# Side-chain swaps in a nanobody designed against a YtkA-like protein

Target, a YtkA-like domain-containing protein from Brevibacillus: MPKQQMKWLGWLGAIFLLLAVTGCGGSDKKAGNIELQATQDGYQAKLEIKPGIAGVNTYTVTITNDQAQAESGQGAVLHFEMPSMDTHGKSEKELKKKKEASWQESGPHIMMPGEWQSTLEWKDDQGKDHTFLYNYEIKE

Starting nanobody, numbered sequentially along the chain: QLQLVESGGGLVQAGGSMRLSCAASRNIENLEVGWHRQAPGKQRELVAKIYLKLEYYADSVKGRFTISRDNTKNTVYLQMNSLKVEDTAVYYCAAFDFDAAKLYWGQGTQVTVSS

Predicted starting complex, target first:
Amino acid sequence: MPKQQMKWLGWLGAIFLLLAVTGCGGSDKKAGNIELQATQDGYQAKLEIKPGIAGVNTYTVTITNDQAQAESGQGAVLHFEMPSMDTHGKSEKELKKKKEASWQESGPHIMMPGEWQSTLEWKDDQGKDHTFLYNYEIKE
Amino acid sequence: QLQLVESGGGLVQAGGSMRLSCAASRNIENLEVGWHRQAPGKQRELVAKIYLKLEYYADSVKGRFTISRDNTKNTVYLQMNSLKVEDTAVYYCAAFDFDAAKLYWGQGTQVTVSS
């Protein structure tokens, strides 16, 4: 069997934003929370991954249109894969609609540290499909 | 090392059902385990896999195939319903160990769907 070499490319392509939310009494901030933005078809789709680890995370998606108005849409499916790993680590999760035009679910879809790619398939209020792409890193 | 041995293949008529089994030589609870298939003249393709509670299916088999496992028997199953001639292939069991970054394959079992 030919060796499939797993190469850890040192891609720092994801922008890590540690958002210090204004609030009273900052105890330890949750380091590692991941917030990503993608724009497609005039929509901006924010993906939050909390706490941003290999293991169980909560995934939250919010979509806004080109007038900065929130839109729920009719469905959202989040896909996960590691680009360097062929089919390994591939999974998907249908998100559940929540209050305030958000979509959310949880699970162990980030299976190891490394470079990850997520794809959001979102159906807008008119039933048209849109696809958003996110590249990010999960640290050990 | 991990050894994987498939069984349960054979000849089946279109519309029928078949269950494949894959016996592992050790515990597979924390491995990504699943099934690939290769039809004549085609590239090997992922059919279904399971990791912890997460199941994944290729679009061509969603709703017809079900993957499951029994960790006490170190065994992975593929239940194939509503079989089509296009499902004819050699089916391979595979396991991936994320900690070791190692992929293991079985030797395959032939599934032939006749019209």

All structures and changes in binding were predicted, not measured.

## Design 1: F98D

Binder F98, in CDR3, lay against target H88, G89, M111 and M112. For F98D, the predicted binding verdict was unfavorable relative to the starting nanobody, which remained the reference. The variant could not be placed reliably. Aspartate probably suited the two nonpolar methionines poorly, being small and costly to remove from water.

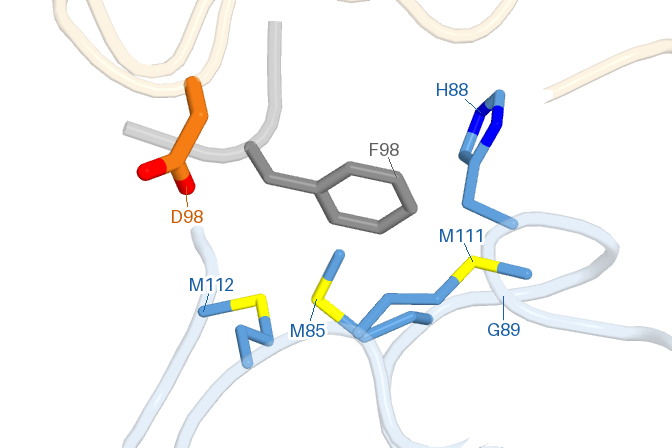
F98D laid onto the reference pose, with the old side chain in gray, the new in orange, and target H88, G89, M111 and M112 in blue. Only one of the repeated predictions is pictured each time, with dashes for its possible hydrogen bonds; only those that persist from model to model count as bonds in the text.

## Design 2: L54M

In the binder's CDR2, L54 touched target P108 and H109. With L54M in place, the nanobody was expected to bind worse. Its pose was uncertain, but flexible methionine may have fitted this loop less snugly than branched leucine.

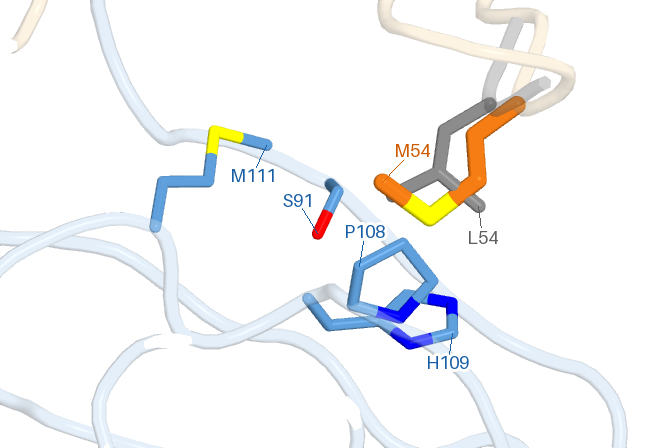
L54M beside target S91, P108, H109 and M111.

## Design 3: Y51M

Binder Y51, also in CDR2, rested on target M111. When Y51M was applied, computed binding went down. No dependable pose emerged. Aromatic rings pair well with methionine sulfur, and the swap may have cost such a pairing.

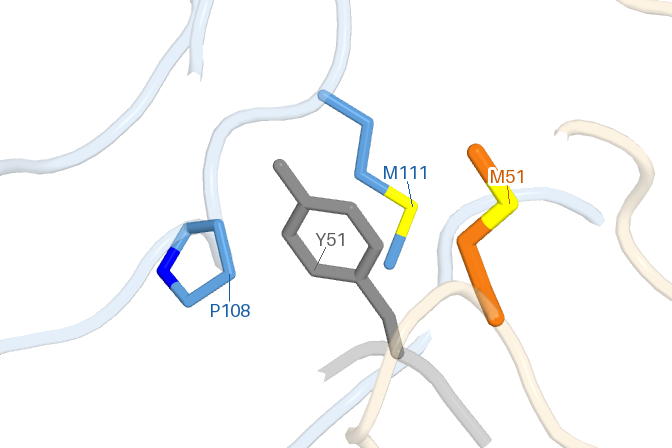
Y51M with target P108 and M111.

## Design 4: L103F

L103, in the binder's CDR3, contacted target H88. With L103F, predicted affinity fell. The new contacts could not be established, though a larger, rigid ring may have been hard to accommodate beside the histidine.

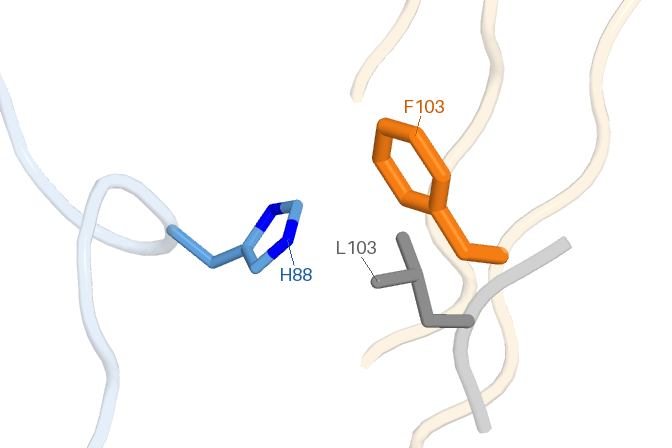
L103F next to target H88.

## Design 5: F96S

Binder F96, in CDR3, packed against target M85 and H88. Set against the reference, the F96S variant was inferior in modelled binding. Its placement was unresolved. Serine presumably offered too little surface to cover both residues.

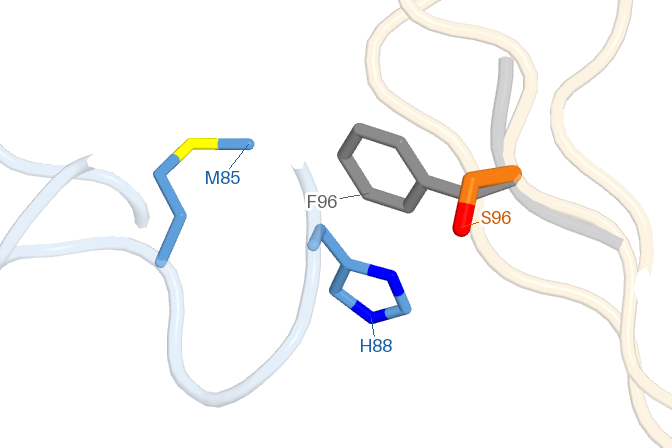
F96S laid onto the reference pose, near target M85 and H88.

## Design 6: F98M

F98M replaced the CDR3 ring that met target H88, G89, M111 and M112. The computed verdict on binding was unfavorable, and no trustworthy pose was obtained. Since methionine is also nonpolar, hydrophobicity alone seemed insufficient here.

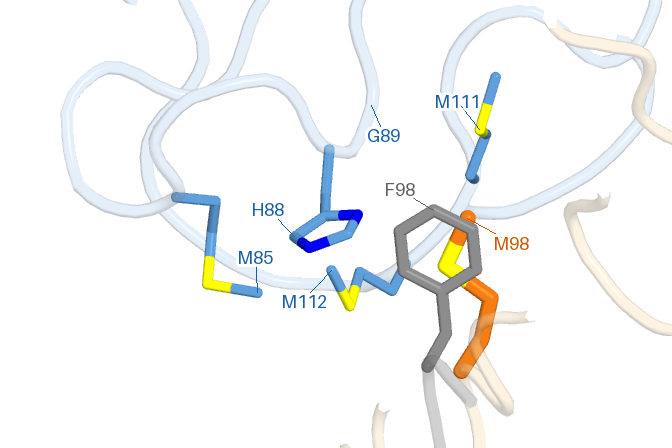
F98M among target M85, H88, G89, M111 and M112.

## Design 7: Y56F

Binder Y56, in CDR2, lay along target K90 and S91. With Y56F removing its hydroxyl, the nanobody was predicted to bind worse. The variant had no settled pose. The hydroxyl appeared to matter, although the reference showed no hydrogen bond from it to the target that would explain why.

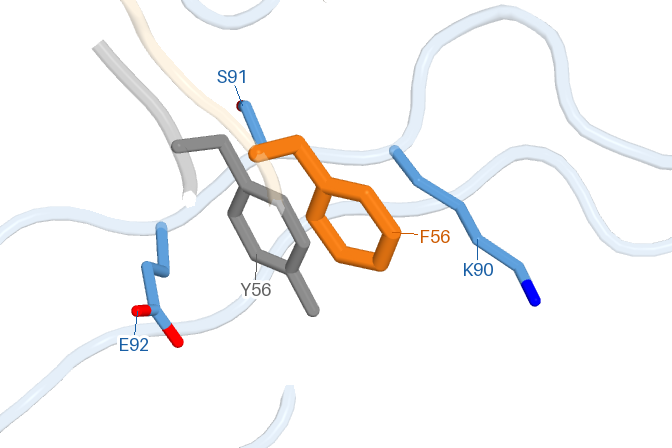
Y56F alongside target K90, S91 and E92.

## Design 8: K53E

Binder K53, in CDR2, had no persistent contact with the target. When K53E reversed its charge, predicted binding went up. E53 packed against target P108, joining binder L52 and L54 around that proline. The added contact may have helped, as may the altered charge. This design became the reference.

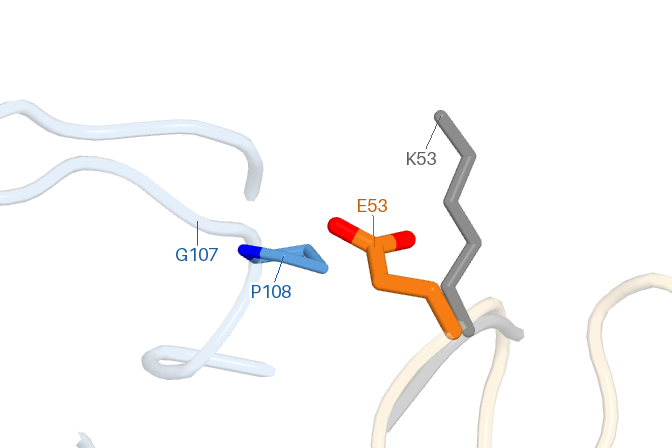
K53E near target G107 and P108.

## Design 9: F98I

F98I put a branched side chain where the CDR3 phenylalanine had touched target H88, G89, M111 and M112. Modelled affinity fell sharply from that of the K53E reference. The pose was indeterminate. Together with the aspartate and methionine results, this suggested that the patch needed a broad, flat ring.

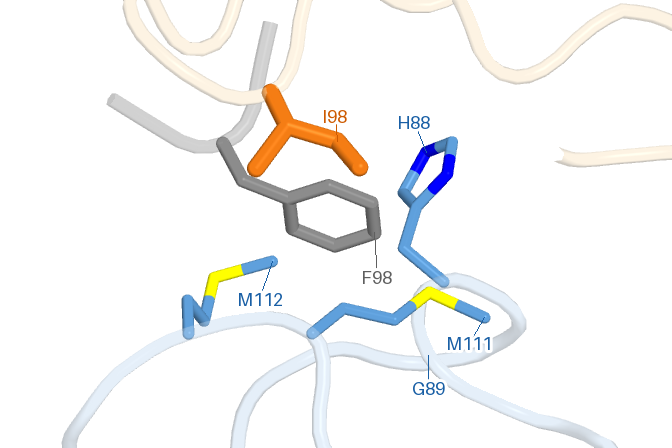
F98I facing target H88, G89, M111 and M112.

## Design 10: L103Y

L103Y exchanged the CDR3 leucine beside target H88 for tyrosine. Compared with the reference, its predicted binding was far inferior. No reliable contacts could be assigned. As with phenylalanine, aromatic bulk was a plausible cause, and a hydroxyl evidently did not compensate.

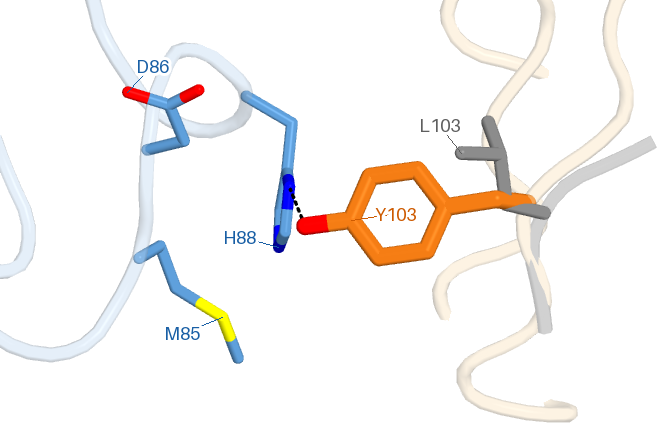
L103Y with target M85, D86 and H88.

## Design 11: K49N

Binder K49, in CDR2, hydrogen-bonded to the backbone of target T87 and K90 and also leaned on K90. For K49N, the predicted binding verdict was favorable. N49 kept only the bond to T87, while binder framework residue H36 gained packing against that threonine. The shorter, neutral amide may have let the loop settle closer, or relieved repulsion from target K90. The reference now carried K53E and K49N.

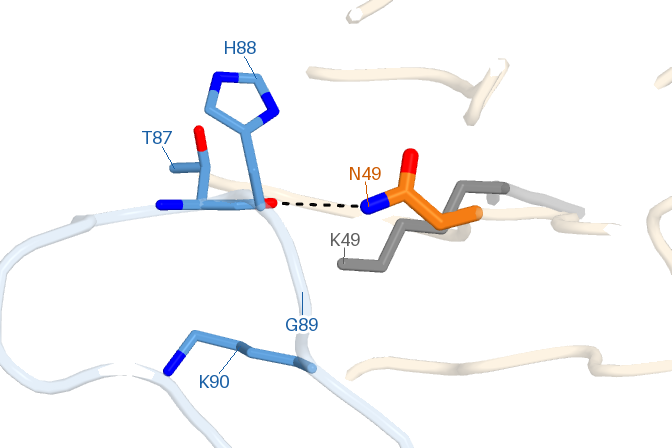
K49N beside target T87, H88, G89 and K90.

## Design 12: Y56M

Y56M removed the CDR2 ring that rested against target K90 and S91. With this swap in place, the nanobody was expected to bind far worse. It could not be positioned with confidence. Methionine lacks both the ring and the hydroxyl, which probably suited this partly polar surface.

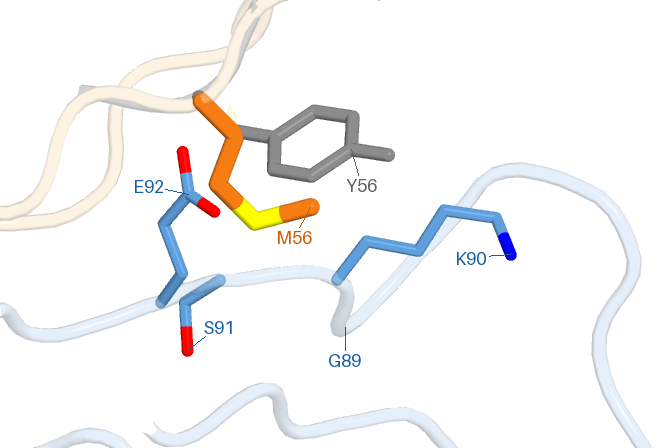
Y56M laid onto the reference pose, by target G89, K90, S91 and E92.

## Design 13: E32L

Binder E32, in CDR1, touched target H88 and hydrogen-bonded to both that residue and the backbone of G89. When E32L was applied, computed binding went down steeply. The resulting geometry was uncertain, but a leucine side chain can form neither bond and may have left those polar groups without partners.

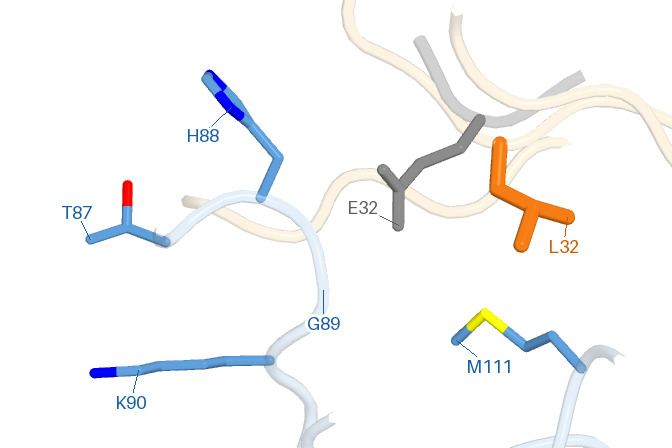
E32L near target T87, H88, G89 and K90.

## Design 14: F96T

F96T placed threonine where the CDR3 ring had spanned target M85 and H88. With this swap, predicted affinity fell substantially. T96 touched H88 and hydrogen-bonded to it, but the M85 contact disappeared, as did the bond from binder N49 to the T87 backbone. The new bond apparently could not offset these losses, and as with serine, a small polar residue seemed a poor substitute for the ring.

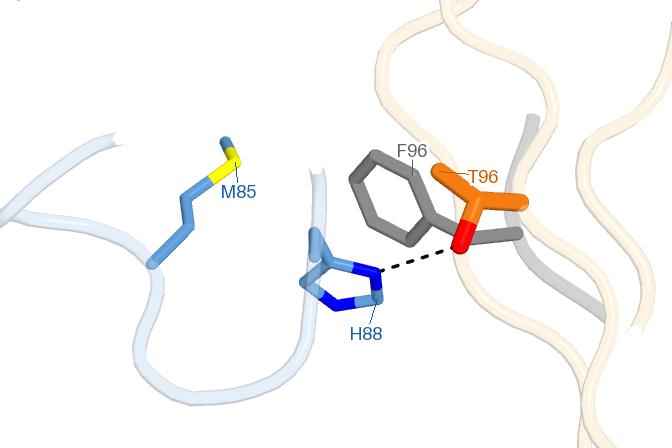
F96T with target M85 and H88.

## Design 15: Y56S

Y56S shortened the CDR2 side chain lying on target K90 and S91. Set against the reference, the variant was far inferior in computed binding. The nanobody shifted, bringing S56 against target T87 and H88, while binder L46 lost contact with T87 and binder L103 with H88. Taken with Y56F and Y56M, this suggested that ring and hydroxyl together helped hold the nanobody's orientation.

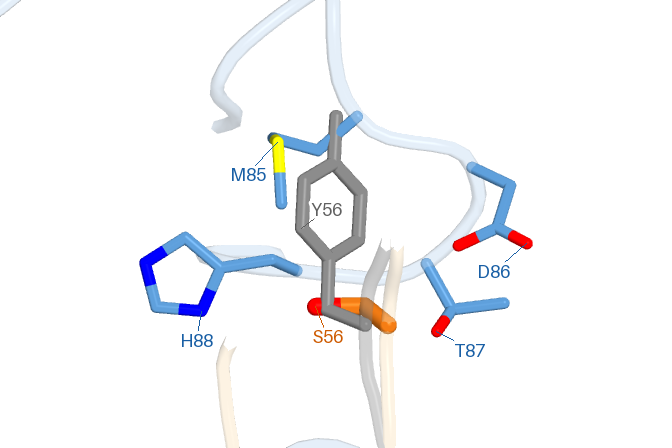
Y56S with the reference binder laid onto the new pose, near target M85, D86, T87 and H88.

## Design 16: L103D

L103D introduced a carboxylate in place of the CDR3 leucine that packed against target H88. The modelled binding verdict was favorable. D103 hydrogen-bonded to H88, suggesting that a short polar partner suited this side of the histidine better than leucine or either aromatic residue. The swap joined K53E and K49N in the reference.

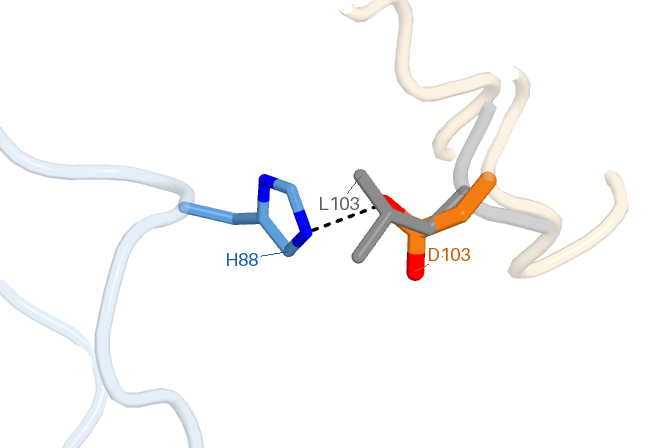
L103D beside target H88.

## Design 17: L54M

L54M was applied to the updated reference, in which the CDR2 leucine still touched target P108 and H109. With it in place, the nanobody was predicted to bind worse. M54 retained both contacts, but neighboring binder E53 lost its packing against P108. As in the earlier background, methionine may have fitted the loop less well, and the swap was not kept.

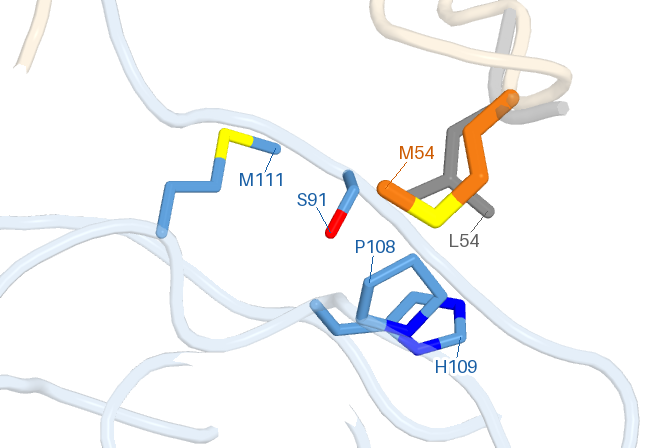
L54M with target S91, P108, H109 and M111.

## The combination of K49N, K53E and L103D

Design 16, carrying these three swaps, was the best overall. Its predicted binding was far better than that of the starting nanobody, and its interface was modelled with confidence.

Its sequence: QLQLVESGGGLVQAGGSMRLSCAASRNIENLEVGWHRQAPGKQRELVANIYLELEYYADSVKGRFTISRDNTKNTVYLQMNSLKVEDTAVYYCAAFDFDAAKDYWGQGTQVTVSS

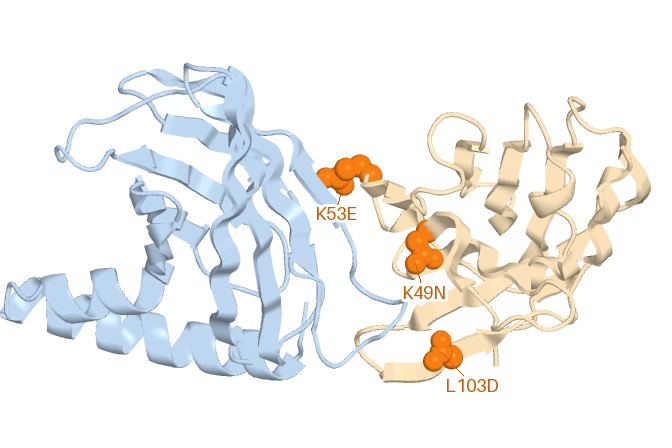
The whole complex, with the target in pale blue, the binder in pale orange, and the side chains changed by K49N, K53E and L103D as orange spheres.

## What the predictions favored

The target loop from M85 to K90 called for both polar and nonpolar partners. The predictions favored acidic side chains at binder positions 32 and 103, hydrogen-bonded to target H88, and phenylalanine at 96 across M85 and H88. A short amide at binder position 49 held the backbone of target T87, against which framework H36 and L46 also packed.

On the target loop from P108 to M112, the methionines were best matched by the rings of binder Y51 and F98, while P108 was surrounded by binder L52, E53 and L54. Position 56 favored a complete tyrosine against target K90, and binder K62 formed a salt bridge with target E92. H36, L46, L52 and K62 were never swapped, so their preferences remained untested.

The predictions argued against removing the rings at binder positions 51, 56, 96 and 98, or even the hydroxyl at 56. They also disfavored leucine at 32, aromatic bulk at 103, and methionine as a stand-in at 51, 54, 56 or 98.